The target is ribose 5-phosphate isomerase A from Nitrososphaeria.

Target sequence: MSSPSSGSKNNGSLDKSFENIAQHIIENHISIKPLIIGLGSGRAIAKIVNLLPLSIIENCKFICTSLQIKIEAERKKLNIVDESLIPFLDIVIDGADQIDSKFFMIKGGGGALFREKILYYSSKKTIIVGDVSKFVSLFSRSVPLEILPFGRTATIPFLDKLNGVPILRTLDRGYPYITENGNLILDVMFSDYSNVLQLDTELKKIPGIIETGFFIRPASVCYCALENNQYKVYENPPNLTE

Starting binder sequence: GFGDANSPAARRQRALDLALFNEFLALYKKMMRGEGTKAENARELRRLIREAERIKNPDLRDFIRTVLNQLLAQ

Predicted structure:
């Protein structure tokens, strides 16, 4: 009796919670008027795209952070526009890898951190979606750094001075992961995330580091998916930069 | 999430994880400087791979194991 029905239903409560979040976003943050909407990458964003009503599909323009979400958007016949409209972004909707107690984030687990940051920081309103496992008191995972390939070795001694240990991101067969911008990713683990603002500042001084996965601007709205089809909403989280 | 961050068990586990990371970081830095014999470093690497099983944070555990195995393969 090892039927698929015994193991396949455990994700249903989180799936429904993300559906309920998607409906709330559509009803409360997206209007029929022509908006320019930035779409992040990942499963939660794909779910939102799949739930968009026809009135939104027909009247809004969309900018994608990656080929992954672009393919989903094309399947739903979204009006995808290019980077020339980024300065006019009304809303960006994205996920995060971790969200700390100051509502800073680590992003870039999917490899799109630089385009994610460009859209996030260019938008009038930012909406972040994650499950409860993403919410932490302090960051506790590696942070992705997008790096120029010419700098792949030169950055290592600088990271060492900051007590960062890098792993070059690779695909399953060992080939280096190449971002859609033609760059590499170092996933760097630090021992001390107590002062992310200072750490991010020091990282950005290193020649060869193009951008970090640290997002130090809290979202306008942050959704936390919970069990039992529930979710929490955090609007205008406090800005605690100290 | 946020509510469990300050429990005594959570603080103790974070302290354990941090202590193991600092041991790992010390060995990493030693090897980056070219210090230690190959046999000595391999012994320390294998010990830390075993000790890393005590780390409850799976991202940290997997990260440390990945680096340690890469260093051991050199």
């Amino acid at each position: 009796m090892s039927s698929p029905s015994s193991g396949s239903k455990n994700n249903g409560s989180l799936d429904k919670s993300f559906e309920n979040i998607a409906q709330h976003i559509i009803e409360n943050h997206i209007s029929i008027k022509p908006l320019i909407i930035g779409l992040g990458s990942g499963r939660a964003i794909a779910k939102i795209v799949n739930l968009l009503p026809l009135s939104i599909i027909e009247n809004c323009k969309f900018i994608c952070t990656s080929l992954q979400i672009k393919i989903e958007a094309e399947r739903k016949k979204l009006n995808i526009v290019d980077e020339s409209l980024i300065p006019f972004l009304d809303i960006v909707i994205d996920g995060a890898d971790q969200i700390d107690s100051k509502f800073f984030m680590i992003k870039g687990g999917g490899g799109a951190l630089f385009r994610e940051k460009i859209l996030y920081y260019s938008s009038k309103k930012t909406i972040i979606v994650g499950d409860v496992s993403k919410f932490v008191s302090l960051f506790s995972r590696s942070v992705p750094l997008e790096i120029l390939p010419f700098g792949r070795t030169a950055t290592i001694p600088f990271l060492d001075k900051l007590n960062g240990v890098p792993i070059l991101r690779t695909l399953d067969r060992g080939y280096p992961y190449i971002t859609e911008n033609g760059n590499l990713i170092l996933d760097v683990m630090f021992s001390d995330y107590s002062n992310v603002l200072q750490l991010d500042t020091e990282l950005k001084k290193i020649p060869g580091i193009i951008e970090t996965g640290f997002f130090i601007r809290p979202a306008s709205v942050c959704y936390c998916a919970l069990e039992n089809n529930q979710y929490k909403v955090y609007e205008n989280p406090p800005n605690l930069t100290e | 999430g946020f509510g469990d961050a300050n429990s005594p068990a959570a603080r103790r586990q974070r302290a354990l994880d941090l202590a193991l990371f600092n041991e790992f970081l010390a060995l990493y830095k030693k090897m980056m400087r070219g210090e230690g014999t190959k046999a000595e470093n391999a012994r320390e690497l294998r010990r830390l791979i075993r000790e890393a099983e005590r780390i409850k944070n799976p991202d940290l555990r997997d990260f440390i194991r990945t680096v340690l195995n890469q260093l051991l393969a050199q």

All structures here are computed models of binder and target together, so every binding outcome is a prediction rather than a measurement.

The first mutant carries A5Q and L18N. In the starting binder, Ala5 rests against target Ser137 and Leu18 against target Ser191. Judged against that design, the pair is predicted to improve binding, and it becomes the template. Gln5 hydrogen-bonds to the backbone of target Phe135 and Ser137 and lies along Val136, while Asn18 makes no lasting contact. An amide long enough to reach that loop's backbone is the likely benefit, though neither replacement is tested alone.

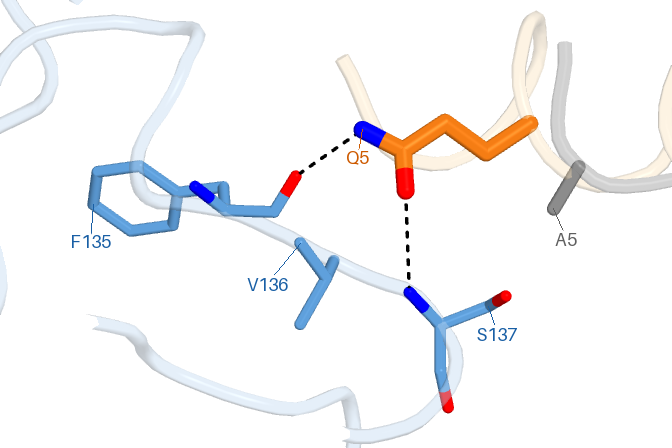
A5Q beside target Phe135, Val136 and Ser137, with the old side chain gray, the new one orange and target residues blue. The close-ups each come from a single predicted structure, whose polar contacts are dashed; the text follows the consensus of the predictions, so the two can differ.

R14V and L60Y replace an arginine that grazes target Ser137 and a leucine seated on target Met189. The predicted verdict is an impaired binder. Val14 stays clear of the target, Tyr60 trades Met189 for Ser140, and binder Phe21 loses target Phe190 and Ser191. The ring may be too bulky for the leucine's place.

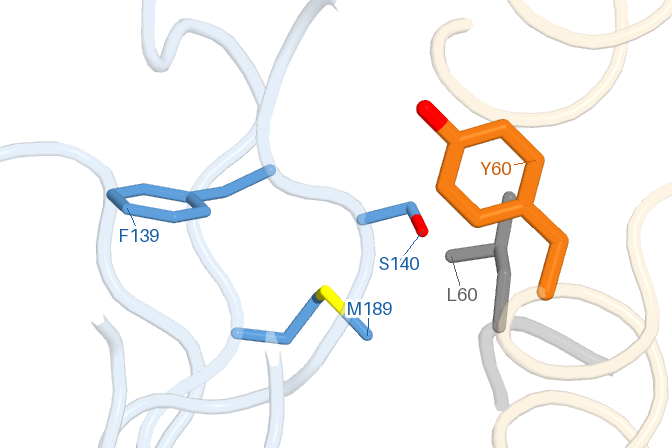
L60Y with target Phe139, Ser140 and Met189.

L60I and F63R alter the leucine on target Met189 and a phenylalanine that covers target Ser142, Val165, Ile167 and Met189. This mutant is expected to bind far more weakly than the template. The model finds no reliable bound arrangement, so there are no contacts to read. A charge on so hydrophobic a patch is a plausible cause, although the branching of Ile60 may also matter.

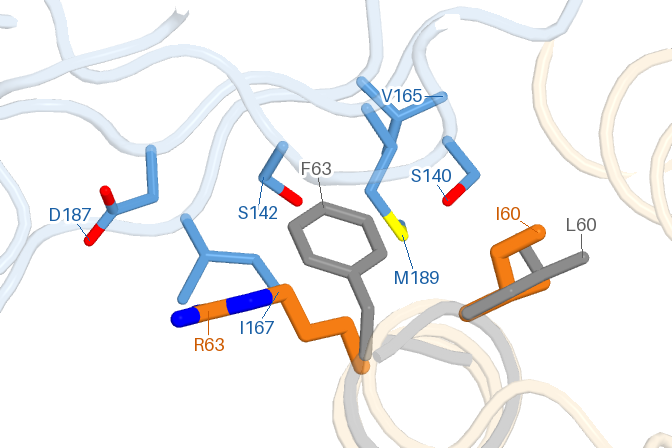
F63R and L60I near target Ser142, Val165, Ile167 and Met189.

D59H and F63H change the same phenylalanine along with Asp59, which leans on target Arg141. Against the template, they confer improved predicted binding, and both are carried forward. His59 stays beside Arg141. His63 hydrogen-bonds to the backbone of target Val165 and contacts Ile167, Val188 and Met189, while binder Phe21 now reaches Val165 too. Histidine probably suits position 63 because its flat ring covers the patch while offering a polar nitrogen to the strand, but the credit belongs to the pair.

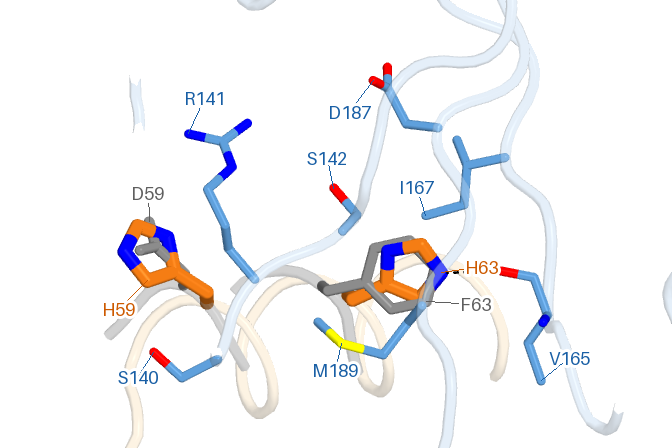
F63H and D59H with target Arg141, Val165, Ile167 and Met189.

F2T and H63K remove two rings: Phe2 spreads over target Asp100, Ser101, Phe135 and Val136, and His63 holds the Val165 backbone and the nearby hydrophobic side chains. The computed verdict is a severely impaired binder. No dependable complex emerges. The echo of F63R suggests that position 63 rejects long, positively charged side chains, though losing Phe2 may add to the damage.

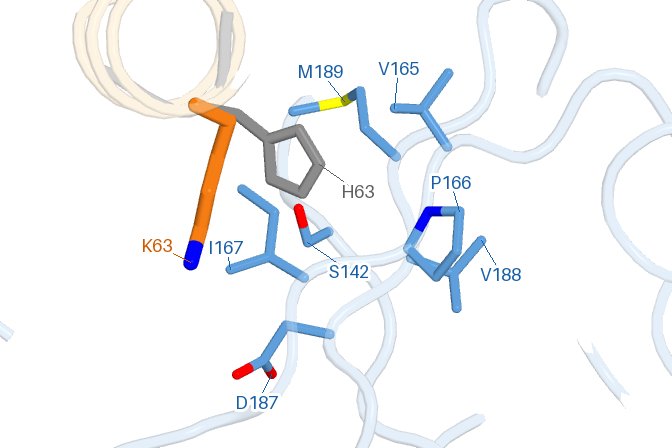
H63K among target Val165, Ile167, Val188 and Met189.

In the D4G and N22L mutant, the replaced aspartate has no regular partner on the target, and the asparagine only brushes target Ser191. Binding is expected to be on par with the template, which is kept. Gly4 remains out of contact and Leu22 is as marginal as its predecessor, so both positions appear peripheral.

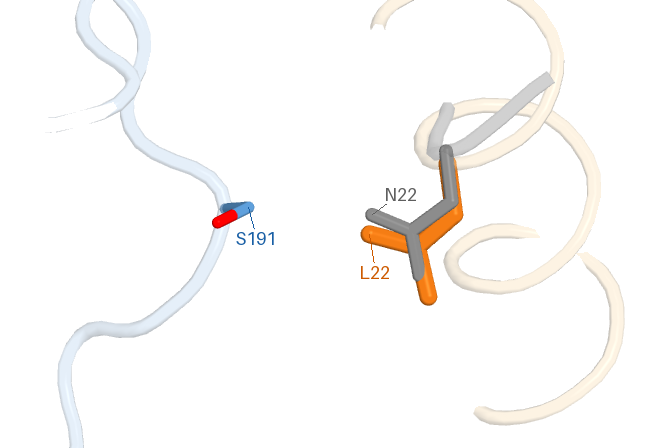
N22L next to target Ser191.

L16K and V67A pair a leucine outside the interface with a valine that sits on target Val165 and Ile167. Relative to the template, they diminish modelled binding. Lys16 finds no partner and Ala67 scarcely reaches either residue. Binder Tyr28 also moves off Val165, and binder Lys29 loses its salt bridge and backbone hydrogen bond to target Asp160. Alanine probably leaves the hydrophobic patch underfilled.

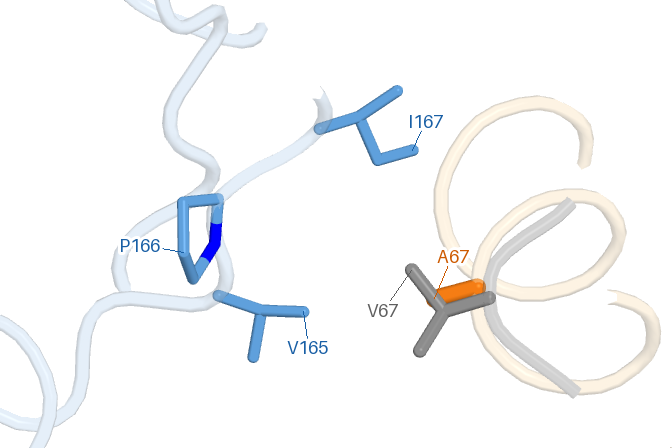
V67A opposite target Val165, Pro166 and Ile167.

N22H and L25N act on the asparagine near target Ser191 and a leucine lying against target Asn163. The prediction is an impaired binder. His22 stays marginal, Asn25 only skims target Asn163 and Val165, and the salt bridge from binder Lys29 disappears. Since position 22 tolerated leucine, the loss of nonpolar bulk at 25 is the likelier cause.

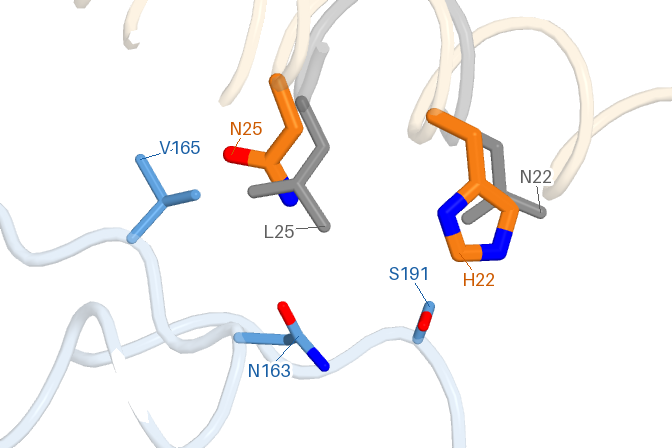
L25N and N22H with target Asn163, Val165 and Ser191.

N6E and K29Q both replace polar contacts. Asn6 hydrogen-bonds to target Ser137, while Lys29 forms a salt bridge with target Asp160 and hydrogen-bonds to its backbone and to Asn163. Predicted binding is about level with the template, and neither replacement is adopted. Glu6 lets go of the target and binder Gln5 loses some of its hold, but Gln29 hydrogen-bonds to Asp160, backbone included, and to Asn163. Position 29 seems to need a hydrogen-bond donor more than a charge.

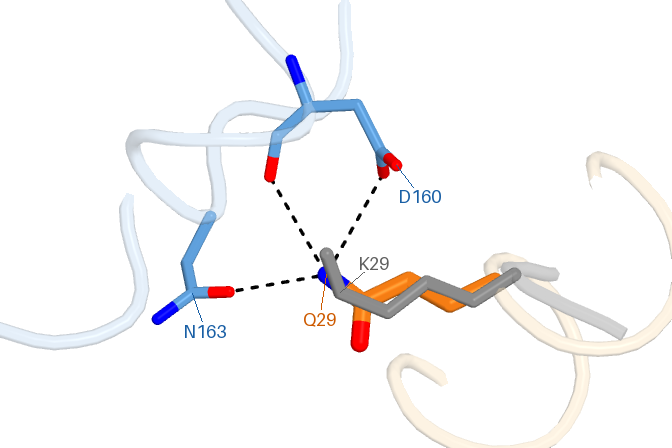
K29Q facing target Asp160 and Asn163.

F21I and H59E replace the phenylalanine spanning target Val165, Met189, Phe190 and Ser191 and the histidine beside target Arg141. Compared with the template, they sharply diminish predicted binding. Ile21 manages only a slight touch on Met189, and Glu59 lies against Arg141 without forming a salt bridge. Binder Phe24 and Ile64 pick up Met189, apparently too little to make up for the broad ring.

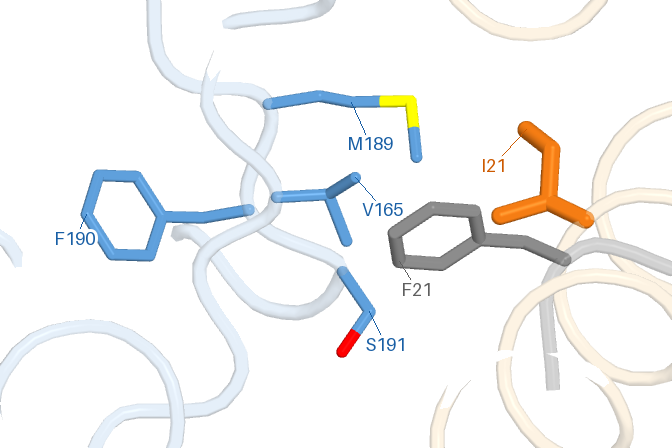
F21I with target Val165, Met189, Phe190 and Ser191.

Q5H and Y28E change the glutamine bonded to the backbone of target Phe135 and Ser137 and a tyrosine resting on target Val165. The modelled verdict is impaired binding. His5 makes neither backbone bond, and Glu28 gives up Val165 while bringing its negative charge close to target Asp160. The lost bonds, lost packing and repulsion could each contribute.

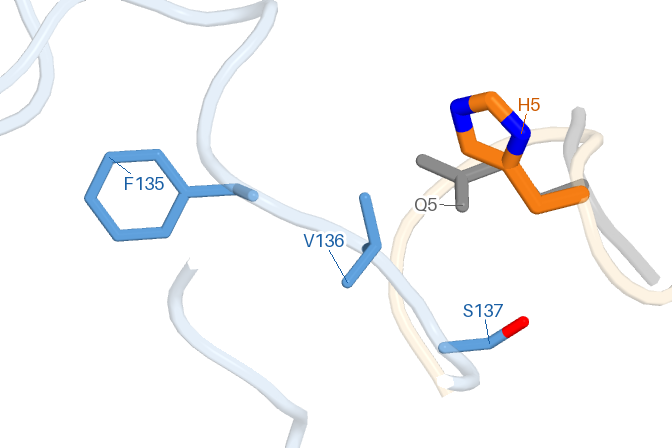
Q5H beside target Phe135, Val136 and Ser137.

F2N and F21E put polar groups in place of the ring on target Asp100, Ser101, Phe135 and Val136 and the ring on target Val165 and Met189 through Ser191. Weaker binding than the template is expected. Asn2 disengages and Glu21 keeps only Ser191, consistent with both sites preferring a large nonpolar face. The drop is milder than for F21I with H59E, hinting that Glu59 shares the blame there.

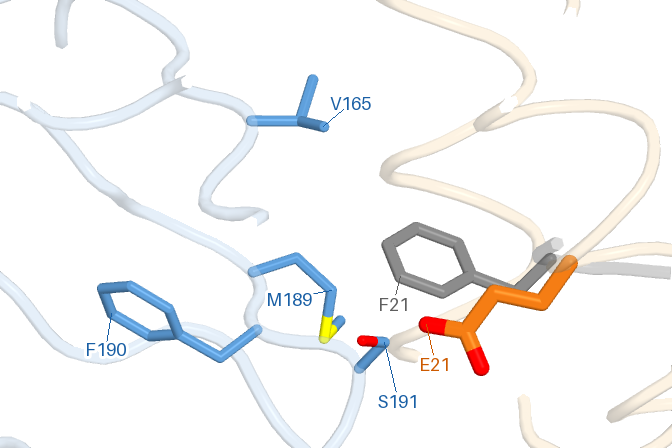
F21E with target Val165, Met189, Phe190 and Ser191.

F2M and Y28I substitute nonaromatic, hydrophobic side chains for Phe2, at the target's Phe135 site, and Tyr28, on target Val165. Judged against the template, they reduce computed binding. Met2 retains Ser101 and Phe135 but not Asp100 or Val136, while Ile28 still meets Val165. Hydrophobicity alone seems insufficient, and the breadth of a ring may count at one or both positions.

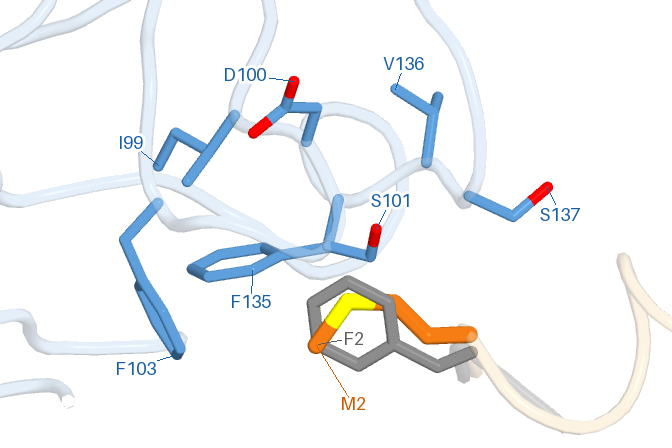
F2M among target Asp100, Ser101, Phe135 and Val136.

F21W and N57Y enlarge the ring on target Val165 and Met189 through Ser191, and the loop asparagine bonded to the backbone of target Ser140. The result is a predicted impairment. Trp21 keeps its partners and adds a hydrogen bond to Ser191, and Tyr57 preserves the backbone bond while reaching Met189. The local contacts do not explain the decline. Binder Gln5 and Asn6 loosen, but similar losses were tolerated with N6E and K29Q.

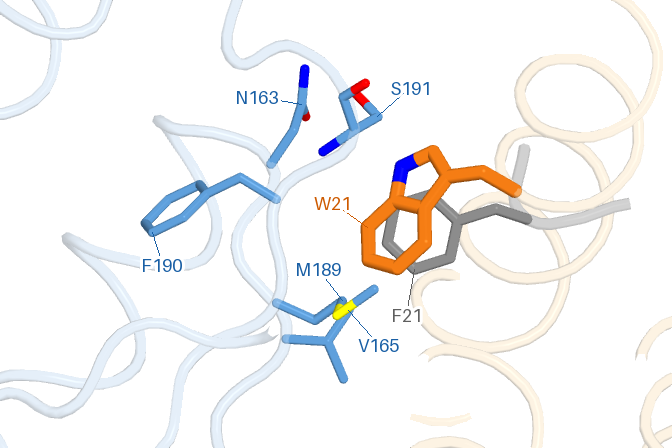
F21W with target Val165, Met189, Phe190 and Ser191.

N57R and H59Y alter the same asparagine at target Ser140 and the histidine against target Arg141. This mutant is expected to bind more weakly than the template. Tyr59 contacts both target residues, but Arg57 settles on nothing. The missing backbone bond may be responsible, perhaps along with an unfavorable positive charge near Arg141.

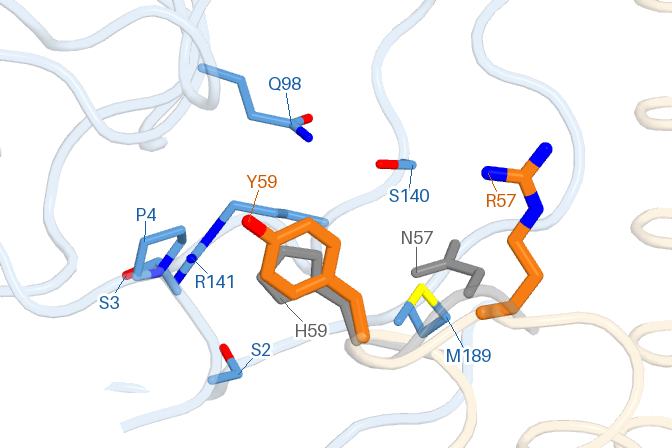
H59Y and N57R near target Ser140, Arg141 and Met189.

Q5A and L25R undo the glutamine that bonds to the backbone of target Phe135 and Ser137 and replace the leucine on target Asn163. Set against the template, they lower predicted binding. Ala5 hardly reaches Ser137. Arg25 hydrogen-bonds to Asn163 and contacts Val165, but binder Lys29 loses its salt bridge and backbone bond to target Asp160. The arginine may simply unsettle its neighbor, and the reversion probably has its own cost.

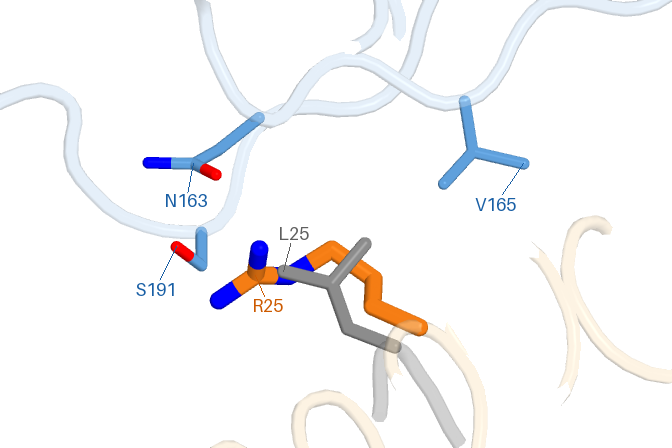
L25R with target Asn163, Val165 and Ser191.

F24M and L60Y replace a phenylalanine on target Val165 and the leucine on target Met189. The computed verdict is an impaired binder. Met24 keeps Val165 and Tyr60 touches both Ser140 and Met189, yet binder Tyr28 slips off Val165 and the Lys29 salt bridge breaks. Both mutants containing Tyr60 fall behind, which points toward the compact leucine without isolating its effect.

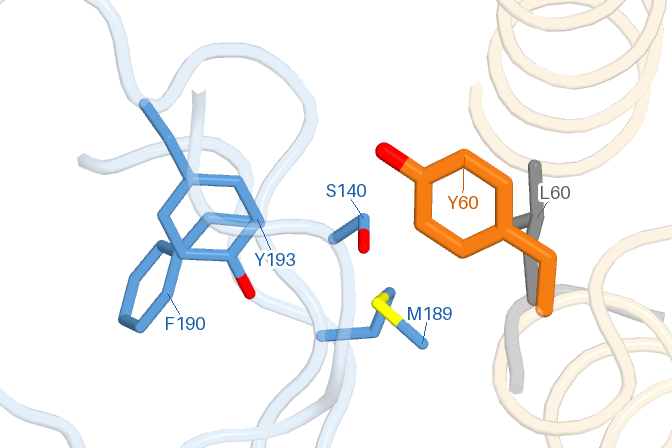
L60Y with target Ser140, Met189, Phe190 and Tyr193.

N6H and Y28P change the asparagine hydrogen-bonded to target Ser137 and the tyrosine on target Val165. Far weaker binding than the template is predicted. His6 touches Ser137 without the bond, Pro28 has no stable contact, and binder Phe21 loses target Phe190 and Ser191. Proline probably distorts the second helix, which carries much of the interface.

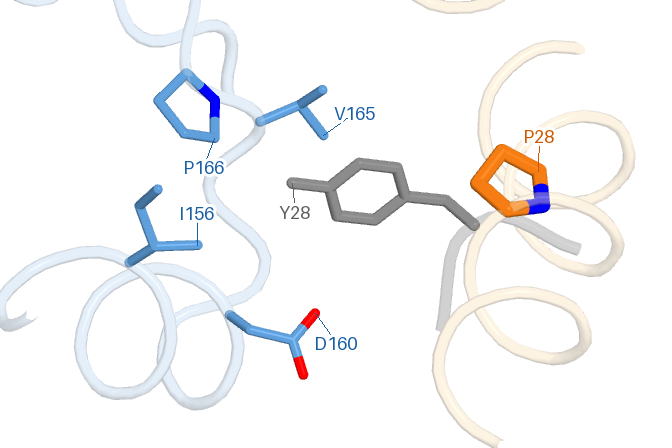
Y28P near target Ile156, Asp160, Val165 and Pro166.

The best design overall carries A5Q, L18N, D59H and F63H. It is predicted to bind far better than the starting binder, and its interface is modelled with confidence.

Final binder sequence: GFGDQNSPAARRQRALDNALFNEFLALYKKMMRGEGTKAENARELRRLIREAERIKNPHLRDHIRTVLNQLLAQ

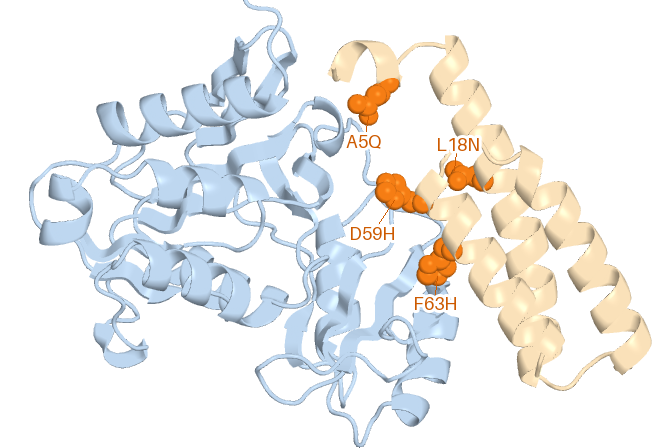
The whole final complex, with the target pale blue, the binder pale orange and side chains that differ from the start as orange spheres.

The predictions favor a binder that covers the target's hydrophobic patch of Val165, Ile167 and Met189 with well-fitted side chains: Phe21, aromatic rings at 24 and 28, leucine at 60 and valine at 67. At position 63 they favor histidine, a ring that can also hydrogen-bond to the target backbone. Binder Phe2 provides a separate aromatic anchor at target Phe135, and Leu25 fits against target Asn163. Because replacements came in pairs, each single preference is an inference.

Around that core, the models favor Gln5 for the backbone of target Phe135 and Ser137, Asn57 for the backbone of Ser140, His59 beside Arg141, and lysine or glutamine at 29 as a donor to Asp160 and Asn163. Binder positions 4, 6 and 22 appear more forgiving. The predictions argue against arginine or lysine at 63, glutamate or proline at 28, smaller side chains at 2, 21 and 67, and extra bulk at 21, 57 or 60, even when it adds contacts.